Nanobody variants against UPF0148 protein APE_0207

The surface that this nanobody covered on APE_0207, a UPF0148 protein from Aeropyrum pernix, consisted of an exposed strand, a neighbouring loop and an acidic helix. Nothing here was measured; structures and outcomes alike were computed.

Target sequence: MGGEGPGSDDIVKKMAQLMMQGAVMLDKTCPADGLPLFKLKTGDVVCPVHGKVVIVASDEEARDVEVEEIIREVRYRAARNVMKGLEEDNVDTVSKWLGVLETAERILAIRRGSRQGQGSVRGEGRESK

Starting nanobody: QVQLVESGGGLVQAGGSLRLSCAASGLVHIISAMAWFRRAPGKEREFVAAIDWSGGTTYYADSVKGRFTISRDHAKNTVSLQMNSLRPEDTAVYYCAAVRARSSGRGDSLVIRVYWGQGTRVTVSA

A model of the two together, with the target as the first chain:
């Protein structure tokens, strides 16, 4: 016999906090615990127990998310290394990492454009195939 | 990446009991939780129960609390659902689900991928 689920009082507090922050309760539930999901004003979806969640429908979509995470980490590290180069007055280091940063940003922008082209809800004017 | 095989469905009279089983294979080390969902005729699939794989915390839909018990067997990568005091309203196709939950690279979100079984039919006669 496994342990009891989290106390209902604790979960109610978390849901109340989300609603006070302006989150909207969704029809969907979290696959891991069955609790209602909430949509924040930022567009993020959260589970009261698990925090922010991204639910993917396929292994292909999961891999796409993983690739994007890697590129975002590259972007973050490139920016940090630019700052280190500036602290050392090392123009070669700054130039190198700015190039990496630019490449990461271009990759992320291309991937956002691809997703929009695949049936973005915003794309009313996108009637091409 | 993860394959699920349900078993144990069948026909049972109201007030009876039934035990469902689901075996996971493939990349089973990525499983964070296992769950049961069900779909009654003409209805959307709904959550029934889940169990956190490492910690063993259980979750139940209100409609089944006190009647259904979810359990796990780490050695066999199997989750079971003991269904007692069955009612005609419990009639549905029951689906096993394996949940992969992984923190994003920055740790600011949880990426959830659900793998589904083919389902096993449970019919509860009056």
């Amino acid at each position: 016999m496994g342990g009891e689920g989290p106390g209902s009082d604790d979960i109610v507090k978390k849901m109340a906090q989300l609603m006070m922050q302006g989150a909207v309760m969704l029809d969907k539930t979290c696959p891991a615990d069955g609790l209602p999901l909430f949509k924040l004003k930022t567009g993020d979806v959260v589970c009261p127990v698990h925090g922010k969640v991204v639910i993917v429908a396929s292994d292909e979509e999961a891999r796409d998310v993983e690739v994007e995470e890697i590129i975002r980490e590259v972007r973050y590290r490139a920016a940090r290394n630019v700052m280190k180069g500036l602290e050392e007055d090392n123009v070669d280091t700054v130039s190198k990492w700015l190039g990496v940063l630019e490449t990461a940003e271009r990759i992320l922008a291309i991937r956002r454009g691809s997703r929009q082209g695949q049936g973005s809800v915003r794309g009313e004017g996108r009637e091409s195939k | 990446q993860v394959q699920l095989v349900e078993s144990g469905g069948g026909l049972v009279q109201a007030g009876g009991s039934l035990r469902l089983s689901c075996a996971a294979s493939g990349l089973v080390h990525i499983i964070s939780a296992m769950a049961w969902f069900r779909r009654a005729p003409g209805k959307e699939r709904e959550f029934v129960a889940a169990i956190d794989w490492s910690g063993g915390t259980t979750y139940y839909a209100d409609s089944v609390k006190g009647r259904f018990t979810i359990s796990r067997d780490h050695a066999k990568n199997t989750v079971s659902l003991q269904m007692n005091s069955l009612r005609p309203e419990d009639t549905a196709v029951y689906y096993c689900a394996a949940v992969r939950a992984r923190s994003s690279g920055r740790g600011d979100s949880l990426v959830i991928r659900v793998y589904w079984g083919q389902g096993t039919r449970v019919t509860v006669s009056a």

Residues were numbered sequentially along each chain, without an antibody scheme. At the start, the binder's CDR3 ran along target K52 to V56 and reached the helix, while binder F47, Y59 and V99 rested on the target loop from P31 to G34.

The first step was T58S in the binder's CDR2, where threonine made backbone hydrogen bonds with target G3 and G5. In silico, the mutation left affinity about the same, so the start remained the running best. Serine kept those bonds, suggesting that threonine's methyl group mattered little.

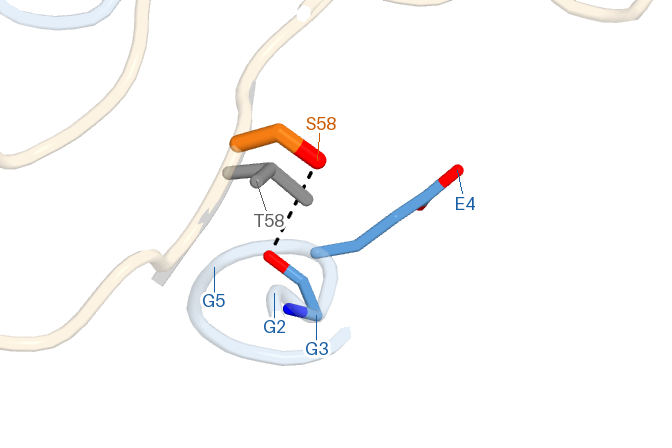
T58S beside target G2 to G5, with the old side chain gray, the new one orange and target residues blue. Throughout, dashed lines are the polar contacts of just the one model drawn; the description keeps to bonds found in a majority of the models.

Next came L110P, I112L and R113I in CDR3. L110 and I112 paired with the target strand's backbone, their side chains touching target H50 and target P31, V53 and I55, respectively. R113 lay along target V56 to S58 and formed a salt bridge with D59. In the model, these mutations rendered the binder far less sticky, and they were dropped. No reliable pose emerged. Proline lacks a backbone NH and may have broken the pairing, though its effect was not isolated.

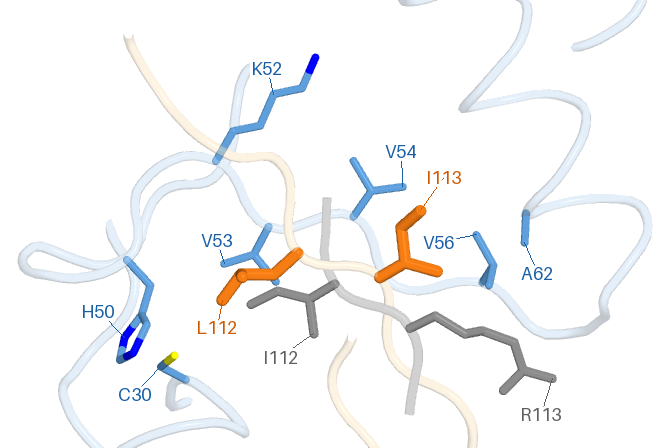
I112L and R113I, with target H50, K52, V53, V54 and V56.

The third step combined A50W, G105K and I112Q. Binder A50 grazed target A32, G105 grazed target E69, and I112 sat between the target's loop and strand. With these mutations, predicted association deteriorated sharply, and the start was retained. The binder could not be placed with confidence. A polar glutamine in a hydrophobic site was one plausible cause, and crowding by tryptophan another.

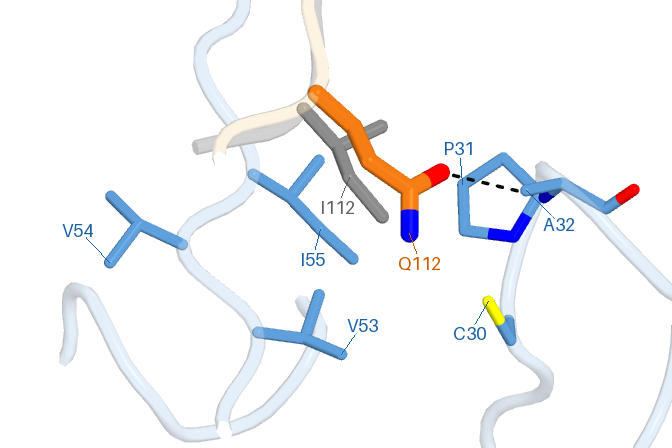
I112Q among target C30 to A32 and V53 to I55.

R106V replaced a CDR3 arginine that formed a salt bridge with target E73 and leaned on Y76. Computed affinity rose, and this became the running best. Valine nestled against target E69, I70 and E73, while binder D108 gained a salt bridge to target K52 and binder V111 reached target A62. Despite its charge, this part of the helix apparently suited a compact hydrophobic group.

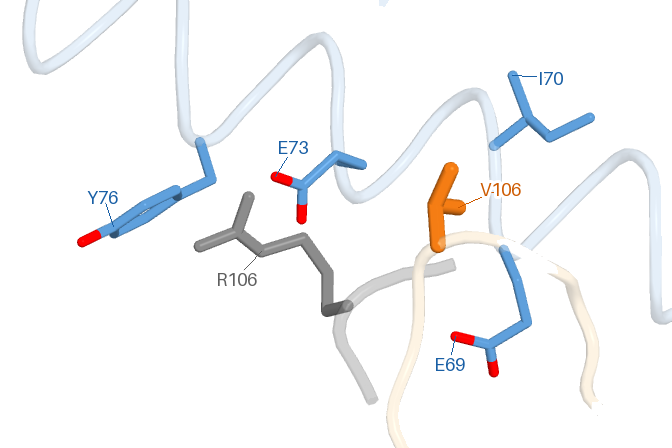
R106V beside target E69, I70, E73 and Y76.

Then came G56F, R102H and V106M. Binder G56 brushed target G2 and G3, R102 formed a salt bridge with target E66, and V106 sat on the helix. The modelled binder became far less sticky, and the set was discarded. Methionine kept valine's partners and F56 made a backbone bond to target G3, but H102 had no stable contact. Binder R100 also lost its bridge to target E66, so weaker charge pairing may have contributed.

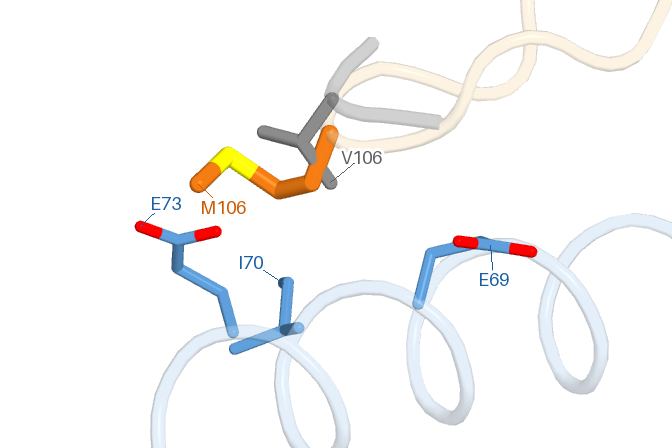
V106M beside target E69, I70 and E73.

The sixth step joined V99I with L110P and I112L. Binder V99 touched target P31, while the other two positions held the target strand. Predicted association fell steeply, and the running best stood. Again there was no trustworthy pose. Proline was the likeliest cause on chemical grounds, although I112L had accompanied it both times.

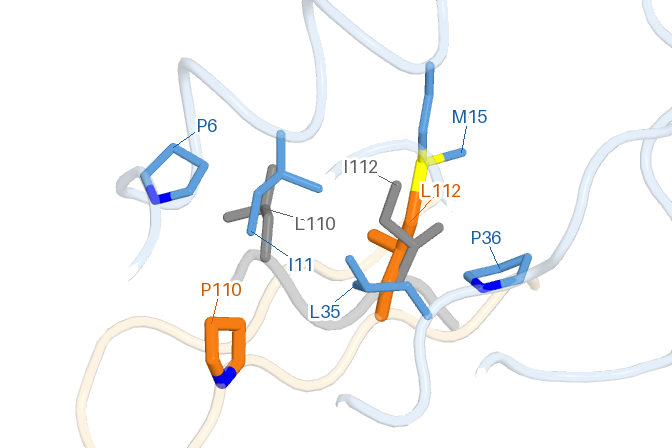
I112L and L110P, with the old binder laid onto the new pose near target P6, I11, M15, L35 and P36.

G105P, V106L and V111I followed. Binder G105 had no lasting contact, V106 touched target E69, I70 and E73, and V111 touched target V56, A62 and V65. In silico, affinity increased, and all three were carried forward. Proline met target E66 and I70, leucine lay against E69 and E73 with a backbone hydrogen bond to E69, and isoleucine added target E66. Fuller coverage of the helix may have outweighed the salt bridges lost by binder R100 and D108, but no single mutation could take the credit.

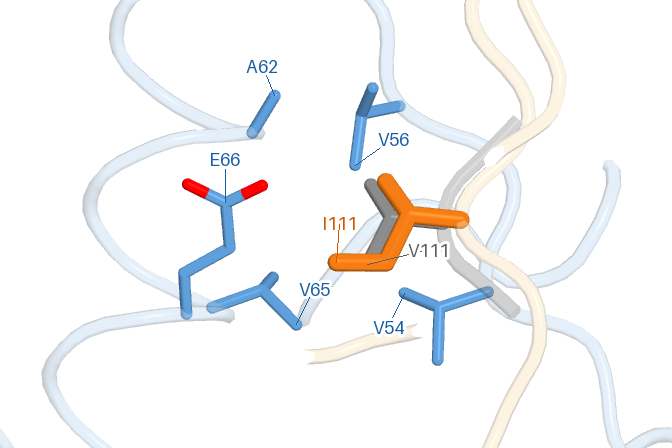
V111I among target V54, V56, A62, V65 and E66.

R113N changed the arginine that spanned target V56, A57 and S58 and paired with D59. It made the binder less sticky in the model and was not kept. Asparagine touched target V56 and hydrogen-bonded to D59, but gave up A57 and S58. Either its shorter reach or its missing charge could have been responsible.

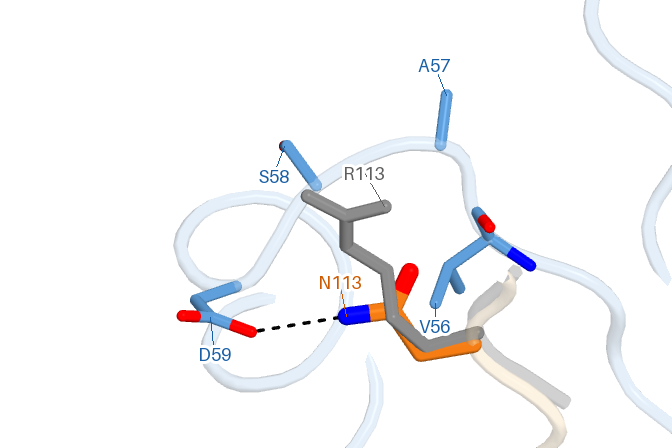
R113N beside target V56 to D59.

R113K replaced the same arginine, with the same four target partners. Predicted association seemed to hold, and the running best was unchanged. Lysine covered target V56 to S58 without the salt bridge, suggesting that packing mattered more than that ion pair.

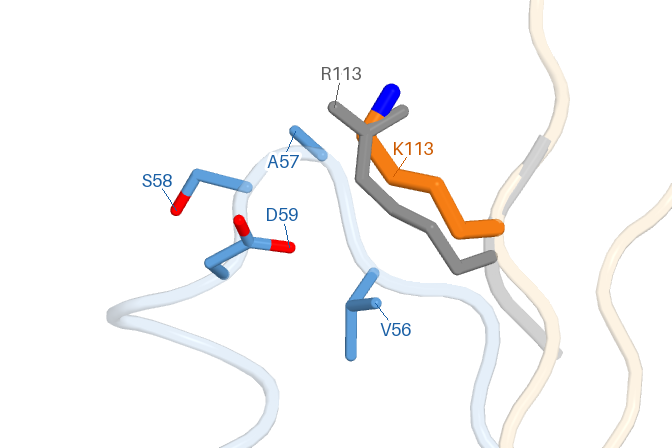
R113K beside target V56 to D59.

The tenth step combined A33V, D108S and I112L. Binder A33, in CDR1, had no steady partner. D108 made a backbone hydrogen bond to target E69 but put like charges close together, and I112 touched target P31, V53 and I55. Computed affinity improved, giving a new running best. Valine reached target A32, serine kept the backbone bond and added another hydrogen bond to target E69, and leucine preserved isoleucine's contacts. Relief of repulsion and extra loop packing were plausible reasons, though neither was isolated. Leucine's fit here also pointed toward L110P as the earlier disruptor.

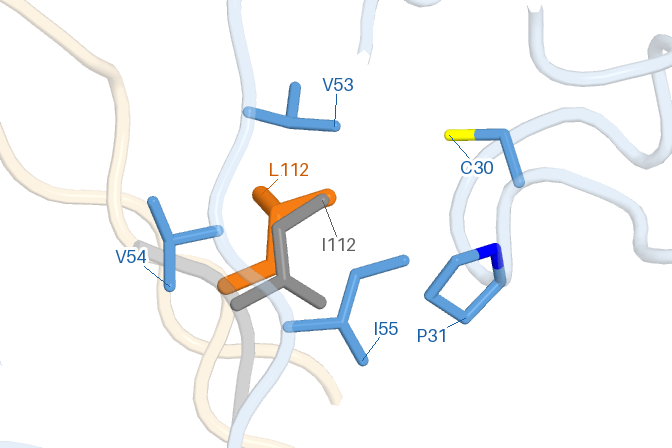
I112L among target C30, P31, V53, V54 and I55.

H29S changed a CDR1 histidine with no persistent target contact. The modelled binder was about as sticky as before, and histidine stayed. Serine found no partner either, probably because the position lay outside the interface.

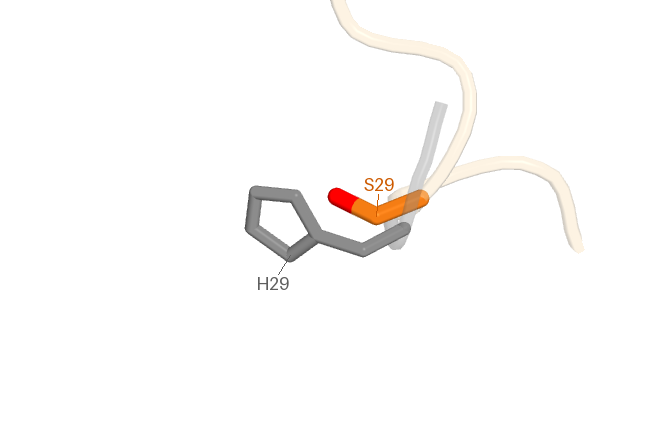
H29S, with no target residue near enough to be drawn.

Next were Y59H, R102Y and S104K. Binder Y59 rested on target D33, R102 paired with target E66, and S104 hydrogen-bonded to target E69. With these mutations, predicted association weakened, and none was kept. Histidine added bonds to the target's N-terminus, tyrosine contacted target D59 and A62 instead of E66, and lysine had no stable partner. Binder P105 and L106 also lost helix contacts, so a looser hold there may have outweighed the gains.

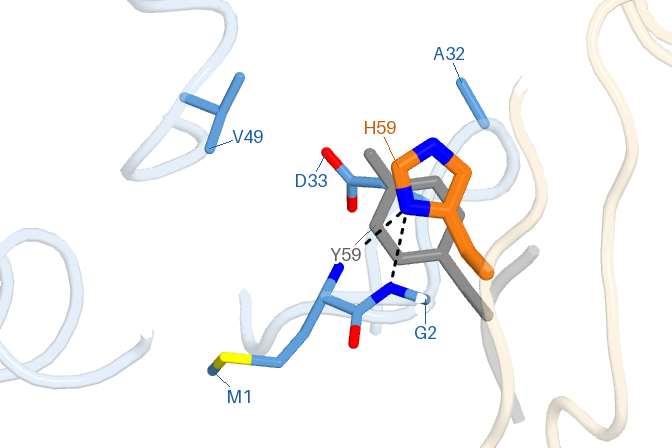
Y59H with target M1, G2, A32, D33 and V49.

R113M replaced the arginine along target V56 to D59, which by now also bonded to the backbone of A57. In silico, affinity was essentially unaltered, and arginine stayed. Methionine lay against target V56, S58 and D59. Together with the lysine and asparagine results, this suggested that length counted for more than charge.

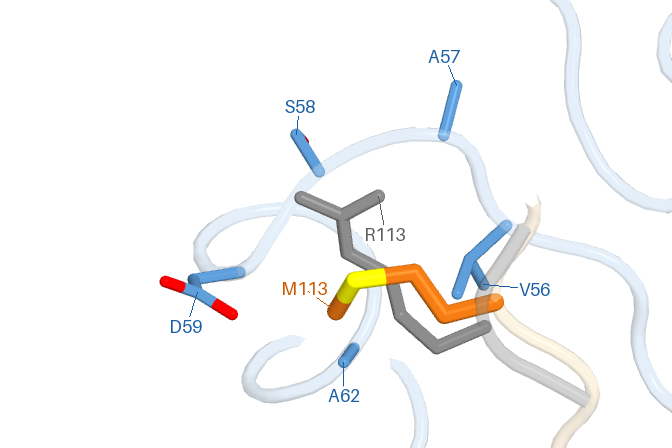
R113M beside target V56 to D59 and A62.

R102F exchanged the binder arginine that paired with target E66. The model showed a binder neither more nor less sticky, so the running best stood. Phenylalanine only skimmed target A62 and E66, and the contacts did not clearly explain the tolerance. Losing this salt bridge alone therefore seemed insufficient to account for the declines involving R102H and R102Y.

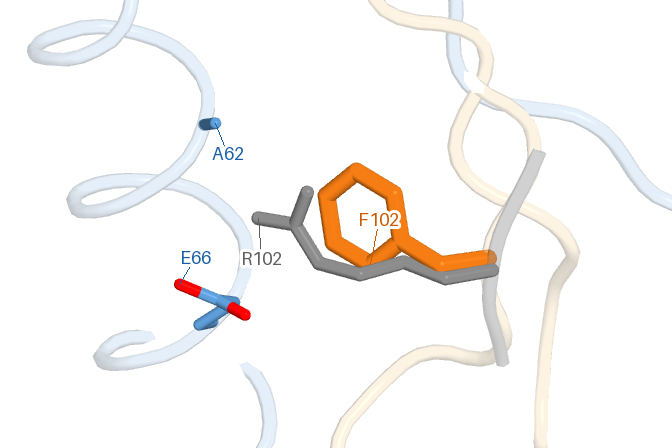
R102F beside target A62 and E66.

The best design overall came from the tenth step and carried A33V, G105P, R106L, D108S, V111I and I112L. Its predicted binding ranked far above the start, with a confidently modelled interface.

Final nanobody: QVQLVESGGGLVQAGGSLRLSCAASGLVHIISVMAWFRRAPGKEREFVAAIDWSGGTTYYADSVKGRFTISRDHAKNTVSLQMNSLRPEDTAVYYCAAVRARSSPLGSSLILRVYWGQGTRVTVSA

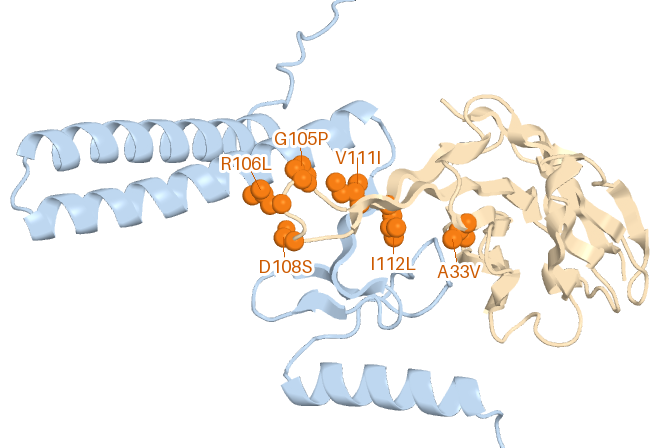
The whole final complex, with the target pale blue, the binder pale orange and side chains that differ from the start as orange spheres.

What the predictions favored was a CDR3 paired with the target strand through the backbones of binder positions 110, 112 and 114, with leucine or isoleucine at 112 against target P31, V53 and I55. Binder position 113 was best served by a long side chain, charged or not. Along the target helix, they favored valine or leucine at binder 106 and, within combinations, proline at 105, isoleucine at 111 and small neutral hydrogen-bonding residues at 104 and 108. Binder V33, F37, F47, Y59 and V99 covered the target loop. The clearest thing to avoid was a short polar residue at binder 113. On the less direct evidence of grouped mutations, the predictions also argued against proline at 110, glutamine at 112 and a negative charge beside target E69.